# Design review of a nanobody against a phage protein

The target was a phage protein, or possibly one domain of it.

Target sequence: MMTNMREEFEDRFPIPEGIEWRDTDYFPVQTDNVHVYVALAGVSARYTSMWKAWQASRAALRVELPDDGIEDCRRDWQNSCRDNFDTGYCYATDRITQALQQAGIEVK

Starting nanobody, numbered sequentially rather than by an antibody scheme: QLQLVESGGGLVQPGGSLRLSCEASGFTSSPNLMGWYRQAPGKQRELVAFIDSGGGTVYADSVKGRFTISRDNAKNTVYLQMNSLRPEDTAIYYCAAVPFSGYDETFYWGKGTPVTVSS

Computed backbone of the complex, before any changes:
């Protein structure tokens, strides 16, 4: 989710003074002073590079959960988790998977 | 190969108009910042106008109200409409582009196009 990822990035690395988000990227705030604008363009480029790296890192991030727990639950009862341990395992795995996916982390 | 090719310069009478163009080629994406510098004989190169990929513009005080910068991101081309030209605008006009992408923050320059404002 684009807004959530950007909010997380900006919380970690606050937007530099004189820089703003404009539609699809970061740009210098509008100014009548061309020398100020050119100086801020360098700042915005560095911050944009950090944002691009953040996005690439999140897209490449993957987590693999243990297969044995999920497979054991399904193999042992075919249609459901029947005992308290297997039911708890499957519930926790599903909750963890959902939380990771909402954070933009791929679960293998 | 990265290139900036200017066109549209020439000789014009005071009060006249010219439109400069600069086409950027070889860039993997549209440069974030494109614009114009100028250099008159015996003077230092000075900033004229810049435009970013989001349409934000900045002008030097000496050209505000007379010059208009615009760009076509699909063509990677920047334009400078110069109206009400004065002899003081006589210079070689250089196109500049800065990708400001994650990997390329280098200033790229054209070879320049001469503009002479003289009766």
């Amino acid at each position: 989710m684009m807004t959530n990822m950007r909010e997380e990035f900006e919380d970690r690395f606050p937007i530099p003074e004189g820089i703003e988000w404009r539609d699809t990227d970061y740009f210098p705030v509008q100014t009548d002073n061309v020398h100020v604008y050119v100086a801020l363009a360098g700042v915005s480029a560095r911050y944009t590079s950090m944002w691009k790296a953040w996005q690439a890192s999140r897209a490449a991030l993957r987590v693999e959960l243990p297969d044995d727990g999920i497979e054991d639950c399904r193999r042992d009862w075919q249609n459901s988790c029947r005992d308290n341990f297997d039911t708890g395992y499957c519930y926790a795995t599903d909750r963890i998977t959902q939380a990771l996916q909402q954070a933009g982390i791929e679960v293998k | 190969q990265l290139q900036l090719v200017e066109s549209g310069g020439g000789l014009v009478q005071p009060g006249g108009s010219l439109r400069l163009s600069c086409e950027a080629s070889g860039f993997t994406s549209s440069p974030n910042l494109m614009g114009w510098y100028r250099q008159a004989p015996g003077k230092q190169r000075e900033l004229v106008a810049f435009i970013d990929s989001g349409g934000g513009t900045v002008y030097a005080d000496s050209v505000k109200g007379r010059f208009t910068i615009s760009r076509d991101n699909a063509k990677n081309t920047v334009y400078l409409q110069m109206n009400s030209l004065r002899p003081e605008d006589t210079a070689i006009y250089y196109c500049a582009a800065v990708p400001f992408s994650g990997y390329d923050e280098t200033f790229y320059w054209g070879k320049g196009t001469p503009v002479t404002v003289s009766s």

All structures and changes in binding were predicted by computer, and none was measured in an experiment.

## 1. D52Y/G54Y/V58Y

Predicted affinity fell with D52Y/G54Y/V58Y, which put three tyrosines into the binder's CDR2. Neither the starting design nor this variant could be placed reliably on the target, so no contacts explained the drop. Three large rings in place of smaller residues may have crowded the loop, but their effects could not be separated.

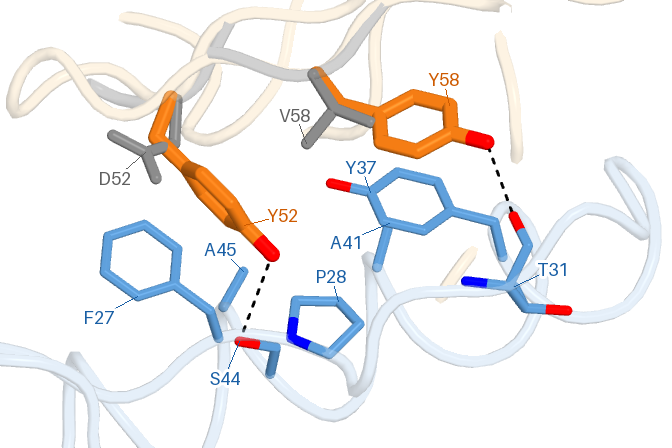
D52Y and V58Y near target Phe27, Thr31 and Tyr37, with the old binder laid onto the new pose, old side chains in gray, new ones in orange and target residues in blue. These views use one predicted model apiece and draw its polar contacts as dashes; the description keeps to bonds found in a majority of the models.

## 2. F100Y

F100Y, in CDR3, left predicted affinity about where it was in the starting design. The substitution kept the aromatic ring and added a hydroxyl able to form hydrogen bonds. The binding geometry remained uncertain, so no partner for that group could be identified, and the variant was set aside.

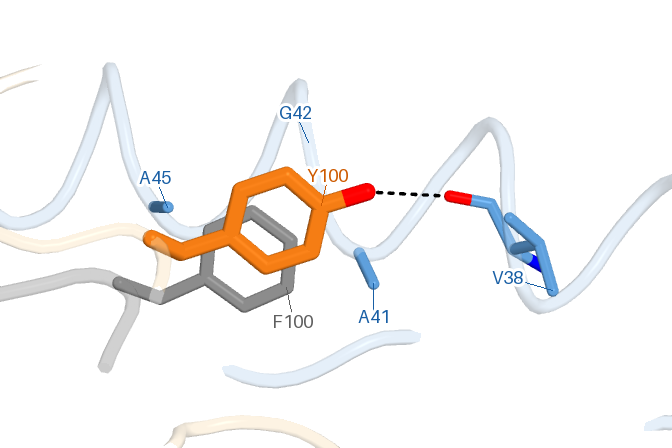
F100Y with target Val38, Ala41, Gly42 and Ala45.

## 3. S53E

The S53E variant was expected to bind about as well as the starting design. It replaced a small polar side chain in CDR2 with a longer, negatively charged one. The binder still had no dependable position on the target, and the glutamate was not kept.

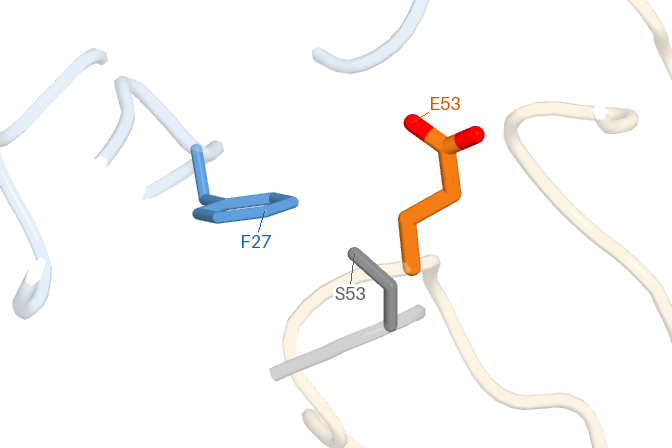
S53E beside target Phe27.

## 4. S53L

S53L also made no appreciable difference to predicted affinity and was dropped. Leucine offered a branched hydrocarbon surface at the same CDR2 position, yet the docking stayed unresolved. Neither negative charge nor hydrophobic bulk there was enough to anchor the starting design.

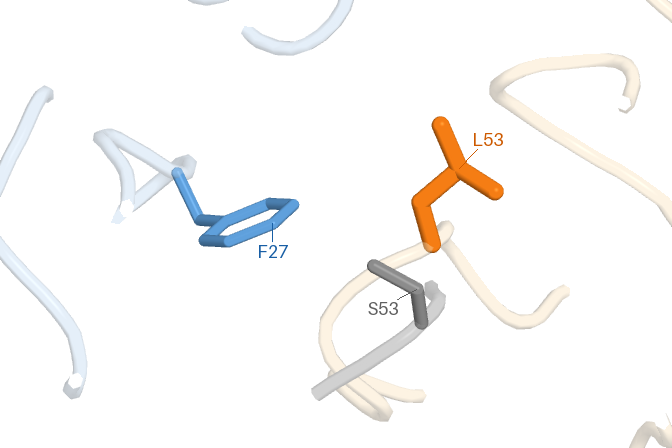
S53L beside target Phe27.

## 5. E105Q

With E105Q, predicted affinity held roughly steady. Glutamine removed a negative charge from CDR3 while preserving the size of the side chain. No trustworthy contacts emerged for either residue, and the starting sequence remained the best design so far.

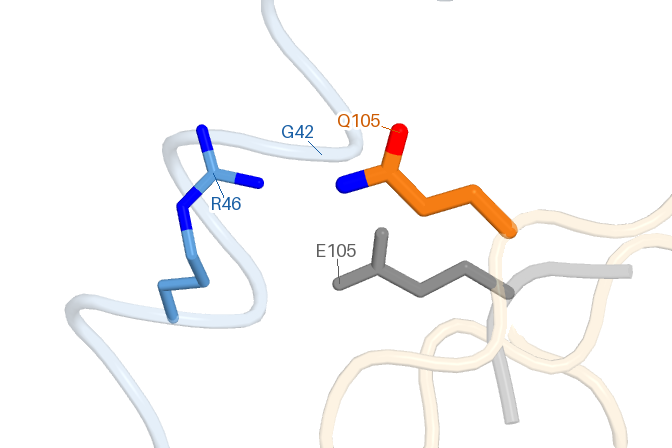
E105Q near target Gly42 and Arg46, with the old binder laid onto the new pose.

## 6. D52S/S53K/F100I

The D52S/S53K/F100I variant was expected to be a weaker binder than the starting design. CDR2 lost an acid and gained a base, while CDR3 traded an aromatic ring for a branched aliphatic group. Without a credible model of either complex, the loss could not be assigned to the shift in charge or to the missing ring.

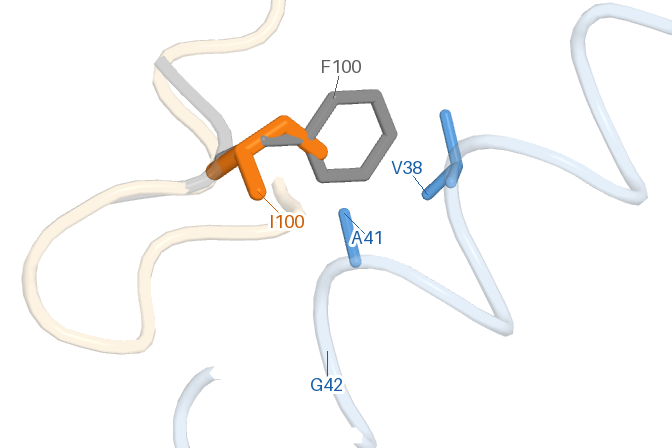
F100I near target Val38, Ala41 and Gly42, with the old binder laid onto the new pose.

## 7. L33I/D52E

L33I/D52E lowered predicted affinity and was discarded. Both substitutions were conservative: isoleucine moved a branch point closer to the CDR1 backbone, and glutamate lengthened a CDR2 acid by one carbon. The placement was too uncertain to explain the result, though at least one of these positions seemed sensitive to side-chain shape.

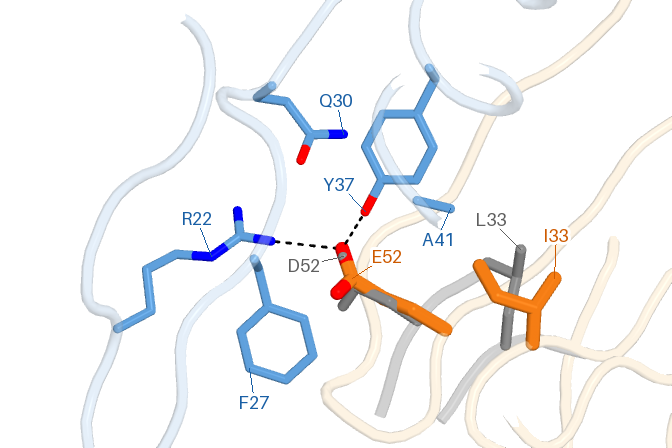
L33I and D52E with target Arg22, Phe27, Tyr37 and Ala41.

## 8. N32H/S53L

Predicted affinity was essentially unchanged by N32H/S53L. This variant did take up a defined position, with both His32 in CDR1 and Leu53 in CDR2 resting against Phe27 on a target strand. An imidazole ring and an aliphatic chain are reasonable partners for phenylalanine, but the contacts brought no clear advantage, and the starting design was retained.

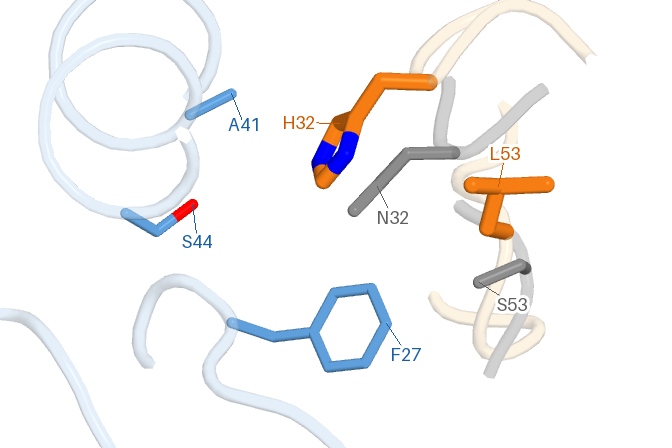
N32H and S53L with target Phe27, Ala41 and Ser44.

## 9. V58T

V58T gave a variant expected to bind much like the starting design. Threonine has nearly the shape of valine, with a hydroxyl in place of one methyl group. That added polarity in CDR2 left the binding mode undetermined, and it was not carried forward.

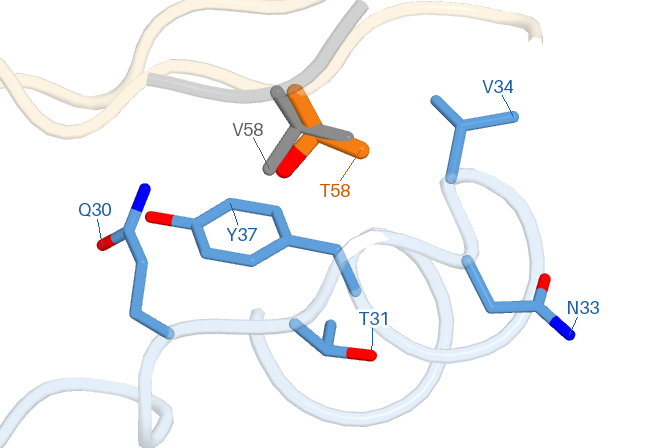
V58T with target Thr31, Asn33, Val34 and Tyr37.

## 10. F100N

Predicted affinity neither rose nor fell appreciably with F100N, and the substitution was not adopted. A small polar amide replaced the CDR3 ring, with no reliable contacts before or after. Such tolerance in a poorly anchored binder said little about what the position would need in a formed interface.

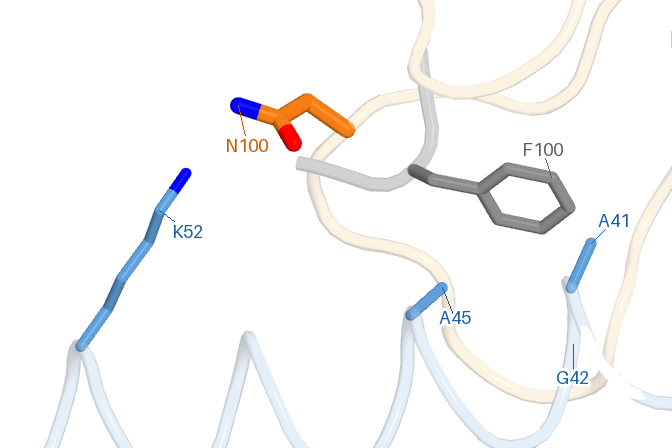
F100N with target Ala41, Gly42, Ala45 and Lys52.

## 11. N32Y/T57P/V58L

Predicted affinity rose with N32Y/T57P/V58L, and this variant became the best design so far. Unlike the starting design, it settled onto a definite site. In CDR1, Tyr32 formed a hydrogen bond to the backbone of target Tyr26 and lay against target Phe27, Ala41 and Ala45, spanning a strand and a helix. In CDR2, Leu58 nestled against the target's loop residues Thr31 and Asp32 and helical residues Val34 and Tyr37. Binder Pro57 only grazed target Tyr37.

Leucine reaches farther than valine and plausibly suited the nonpolar surface of target Val34 and Tyr37, while proline may have stiffened CDR2. The three substitutions arrived together, so none could be credited alone.

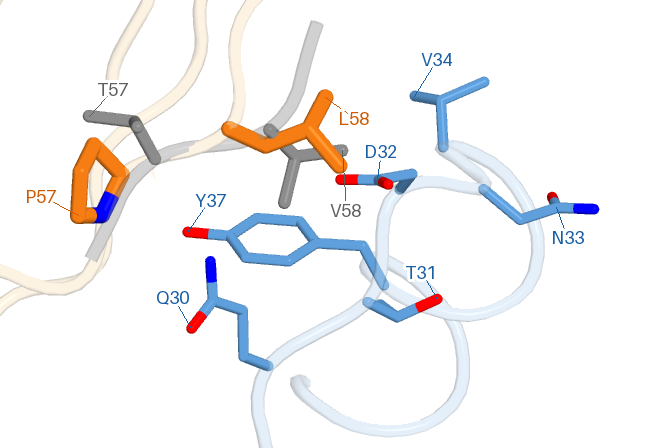
T57P and V58L with target Thr31, Asp32, Val34 and Tyr37.

## 12. S53E

Made on variant 11, S53E was expected to give a weaker binder. Binder Ser53 had made only glancing contact with target Phe27, and with glutamate the complex was no longer well defined. A carboxylate beside an aromatic surface may have been costly to strip of water. The same substitution had been neutral in variant 3, perhaps because there was then no settled interface to disturb. Serine was kept.

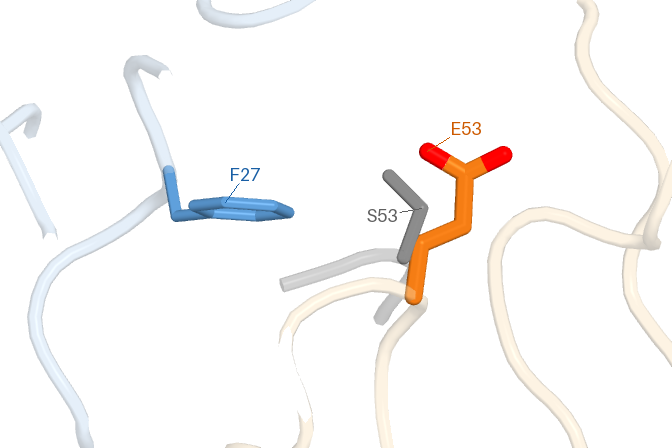
S53E shown with target Phe27.

## 13. L33F

L33F reduced predicted affinity relative to variant 11. Leu33, in CDR1, had fitted against Tyr37, Val38 and Ala41 on the target's helical surface, whereas the phenylalanine variant could not be docked with confidence. Both side chains are hydrophobic, so the larger, rigid ring was probably a poor match in shape. Leucine stayed.

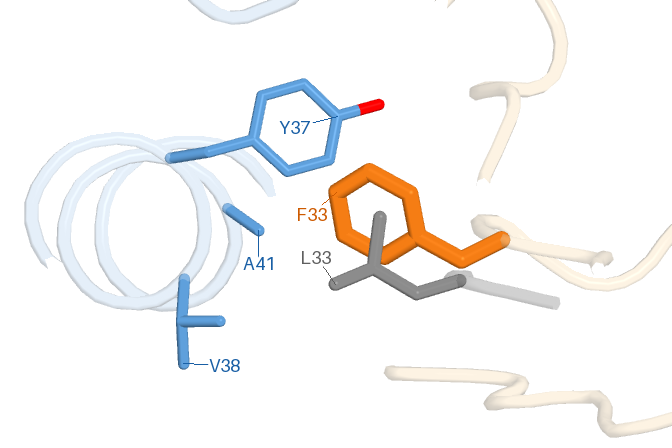
L33F with target Tyr37, Val38 and Ala41.

## 14. P99T

The P99T variant was expected to be a stronger binder and replaced variant 11 as the best design so far. Neither proline nor threonine at this CDR3 position touched the target consistently, so contacts did not explain the gain. Releasing proline's constraint on the backbone may have let neighbors such as binder Phe100 sit more comfortably.

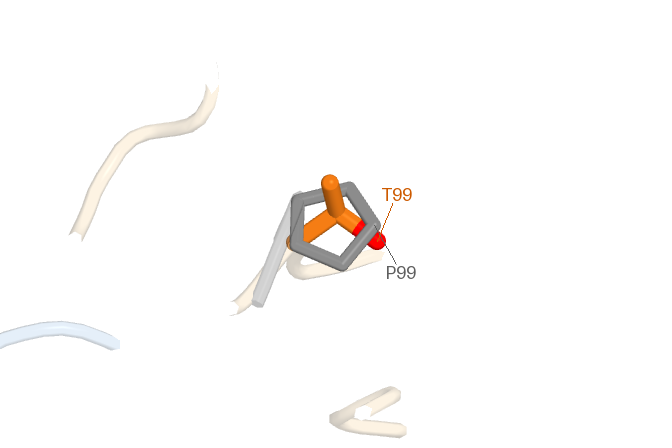
P99T, with no target residue close enough to be drawn.

## 15. F107W

Adding F107W to variant 14 raised predicted affinity, and the substitution was carried forward. Phe107 in CDR3 had made no lasting contact with the target, while Trp107 reached target Val38. The larger indole probably covered more of this hydrophobic helical residue, extending the patch already engaged by binder Leu33.

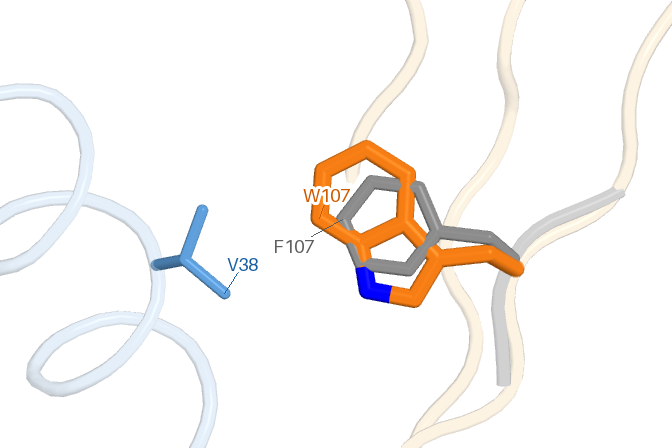
F107W beside target Val38.

## 16. Y32N/F100Y

With Y32N/F100Y, predicted affinity rose above that of variant 15, and both substitutions were kept. Restoring asparagine at binder position 32 gave up the hydrogen bond to the backbone of target Tyr26 and the packing against target Phe27, Pro28, Ala41 and Ala45, leaving only a light touch on Ala45. In CDR3, Tyr100 preserved phenylalanine's contacts with target Ala41, Gly42 and Ala45 and added a hydrogen bond to the backbone of target Val38. Binder Leu58 also picked up packing on target Thr31, a contact seen earlier in variant 11.

Alanine and glycine leave a helix surface open enough for a ring to approach the backbone, which may explain why tyrosine suited the site. However, F100Y alone had been neutral in the starting design, and neither substitution was isolated on this background. The result did show that the extensive contacts of binder Tyr32 were dispensable in this combination.

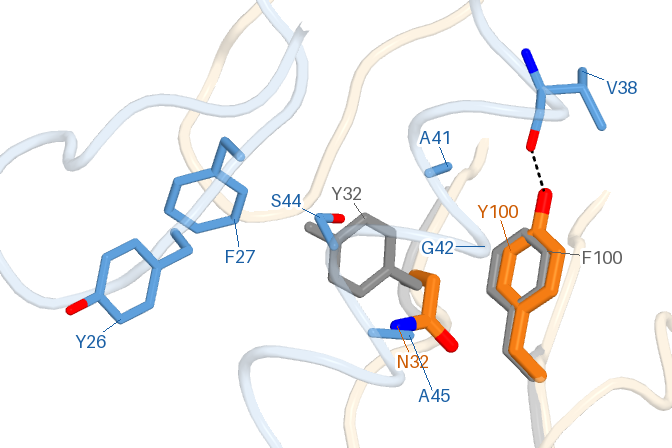
Y32N and F100Y with target Tyr26, Phe27, Val38, Ala41, Gly42 and Ala45.

## 17. S53A

S53A left predicted affinity about level with variant 16. Removing the hydroxyl turned a marginal contact between CDR2 and target Phe27 into fuller packing. As in variant 8, a nonpolar contact from position 53 to this ring brought no evident benefit, and serine was retained.

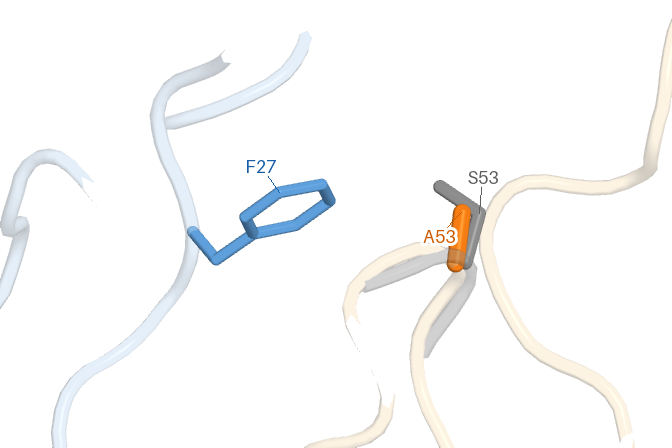
S53A beside target Phe27.

## The final design

Variant 16 was the best design overall and was expected to be a far stronger binder than the starting nanobody. It carried T57P/V58L/P99T/F100Y/F107W, with position 32 back at its original asparagine. Confidence in its modelled interface was moderate.

Final sequence: QLQLVESGGGLVQPGGSLRLSCEASGFTSSPNLMGWYRQAPGKQRELVAFIDSGGGPLYADSVKGRFTISRDNAKNTVYLQMNSLRPEDTAIYYCAAVTYSGYDETWYWGKGTPVTVSS

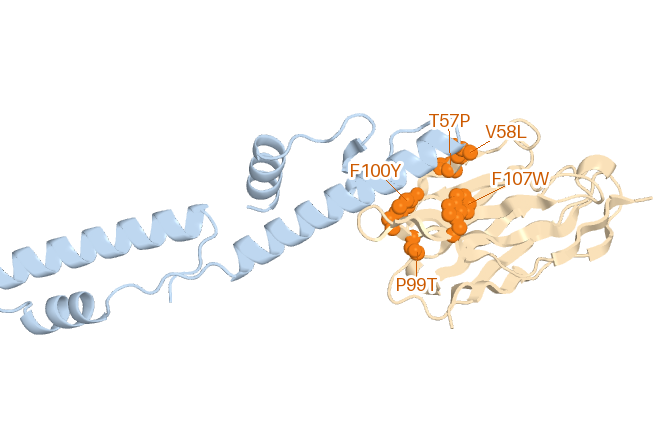
The whole final complex, with the target in pale blue, the binder in pale orange and the side chains that differ from the start as orange spheres.

## What this target wants from a binder

The predictions favored hydrophobic coverage of the target's helical surface from Val34 to Arg46. Binder Leu33 lay on target Tyr37, Val38 and Ala41, while binder Phe50 and Leu58 shared target Val34 and Tyr37, with framework Leu47 also meeting Val34. CDR3 supplied aromatic side chains: Trp107 for target Val38, Tyr103 for target Arg46, and Tyr100 for the shallow patch of target Ala41, Gly42 and Ala45 and the backbone of Val38. Only Thr99 and Trp107 produced gains as single substitutions, and Thr99 apparently acted indirectly. Support for Pro57, Leu58 and Tyr100 came from combinations.

Polar contacts completed the modelled site. Binder Asp52 formed a salt bridge with target Arg22 and leaned on target Phe27, and framework Lys64 paired with target Asp32. The CDR2 backbone made hydrogen bonds to target Arg22 through Gly54 and to target Tyr37 through Asp52 and Gly56. Every variant that replaced binder Asp52 lost predicted affinity, although each carried other substitutions too.

On balance, the predictions favored a short acid at binder position 52, leucines at 33 and 58, threonine over proline at 99, tyrosine at 100 and tryptophan at 107. They argued against phenylalanine at 33, several tyrosines at once in CDR2, and glutamate at 53 once the interface had formed, and they showed no clear reward for extra packing from position 53 onto target Phe27.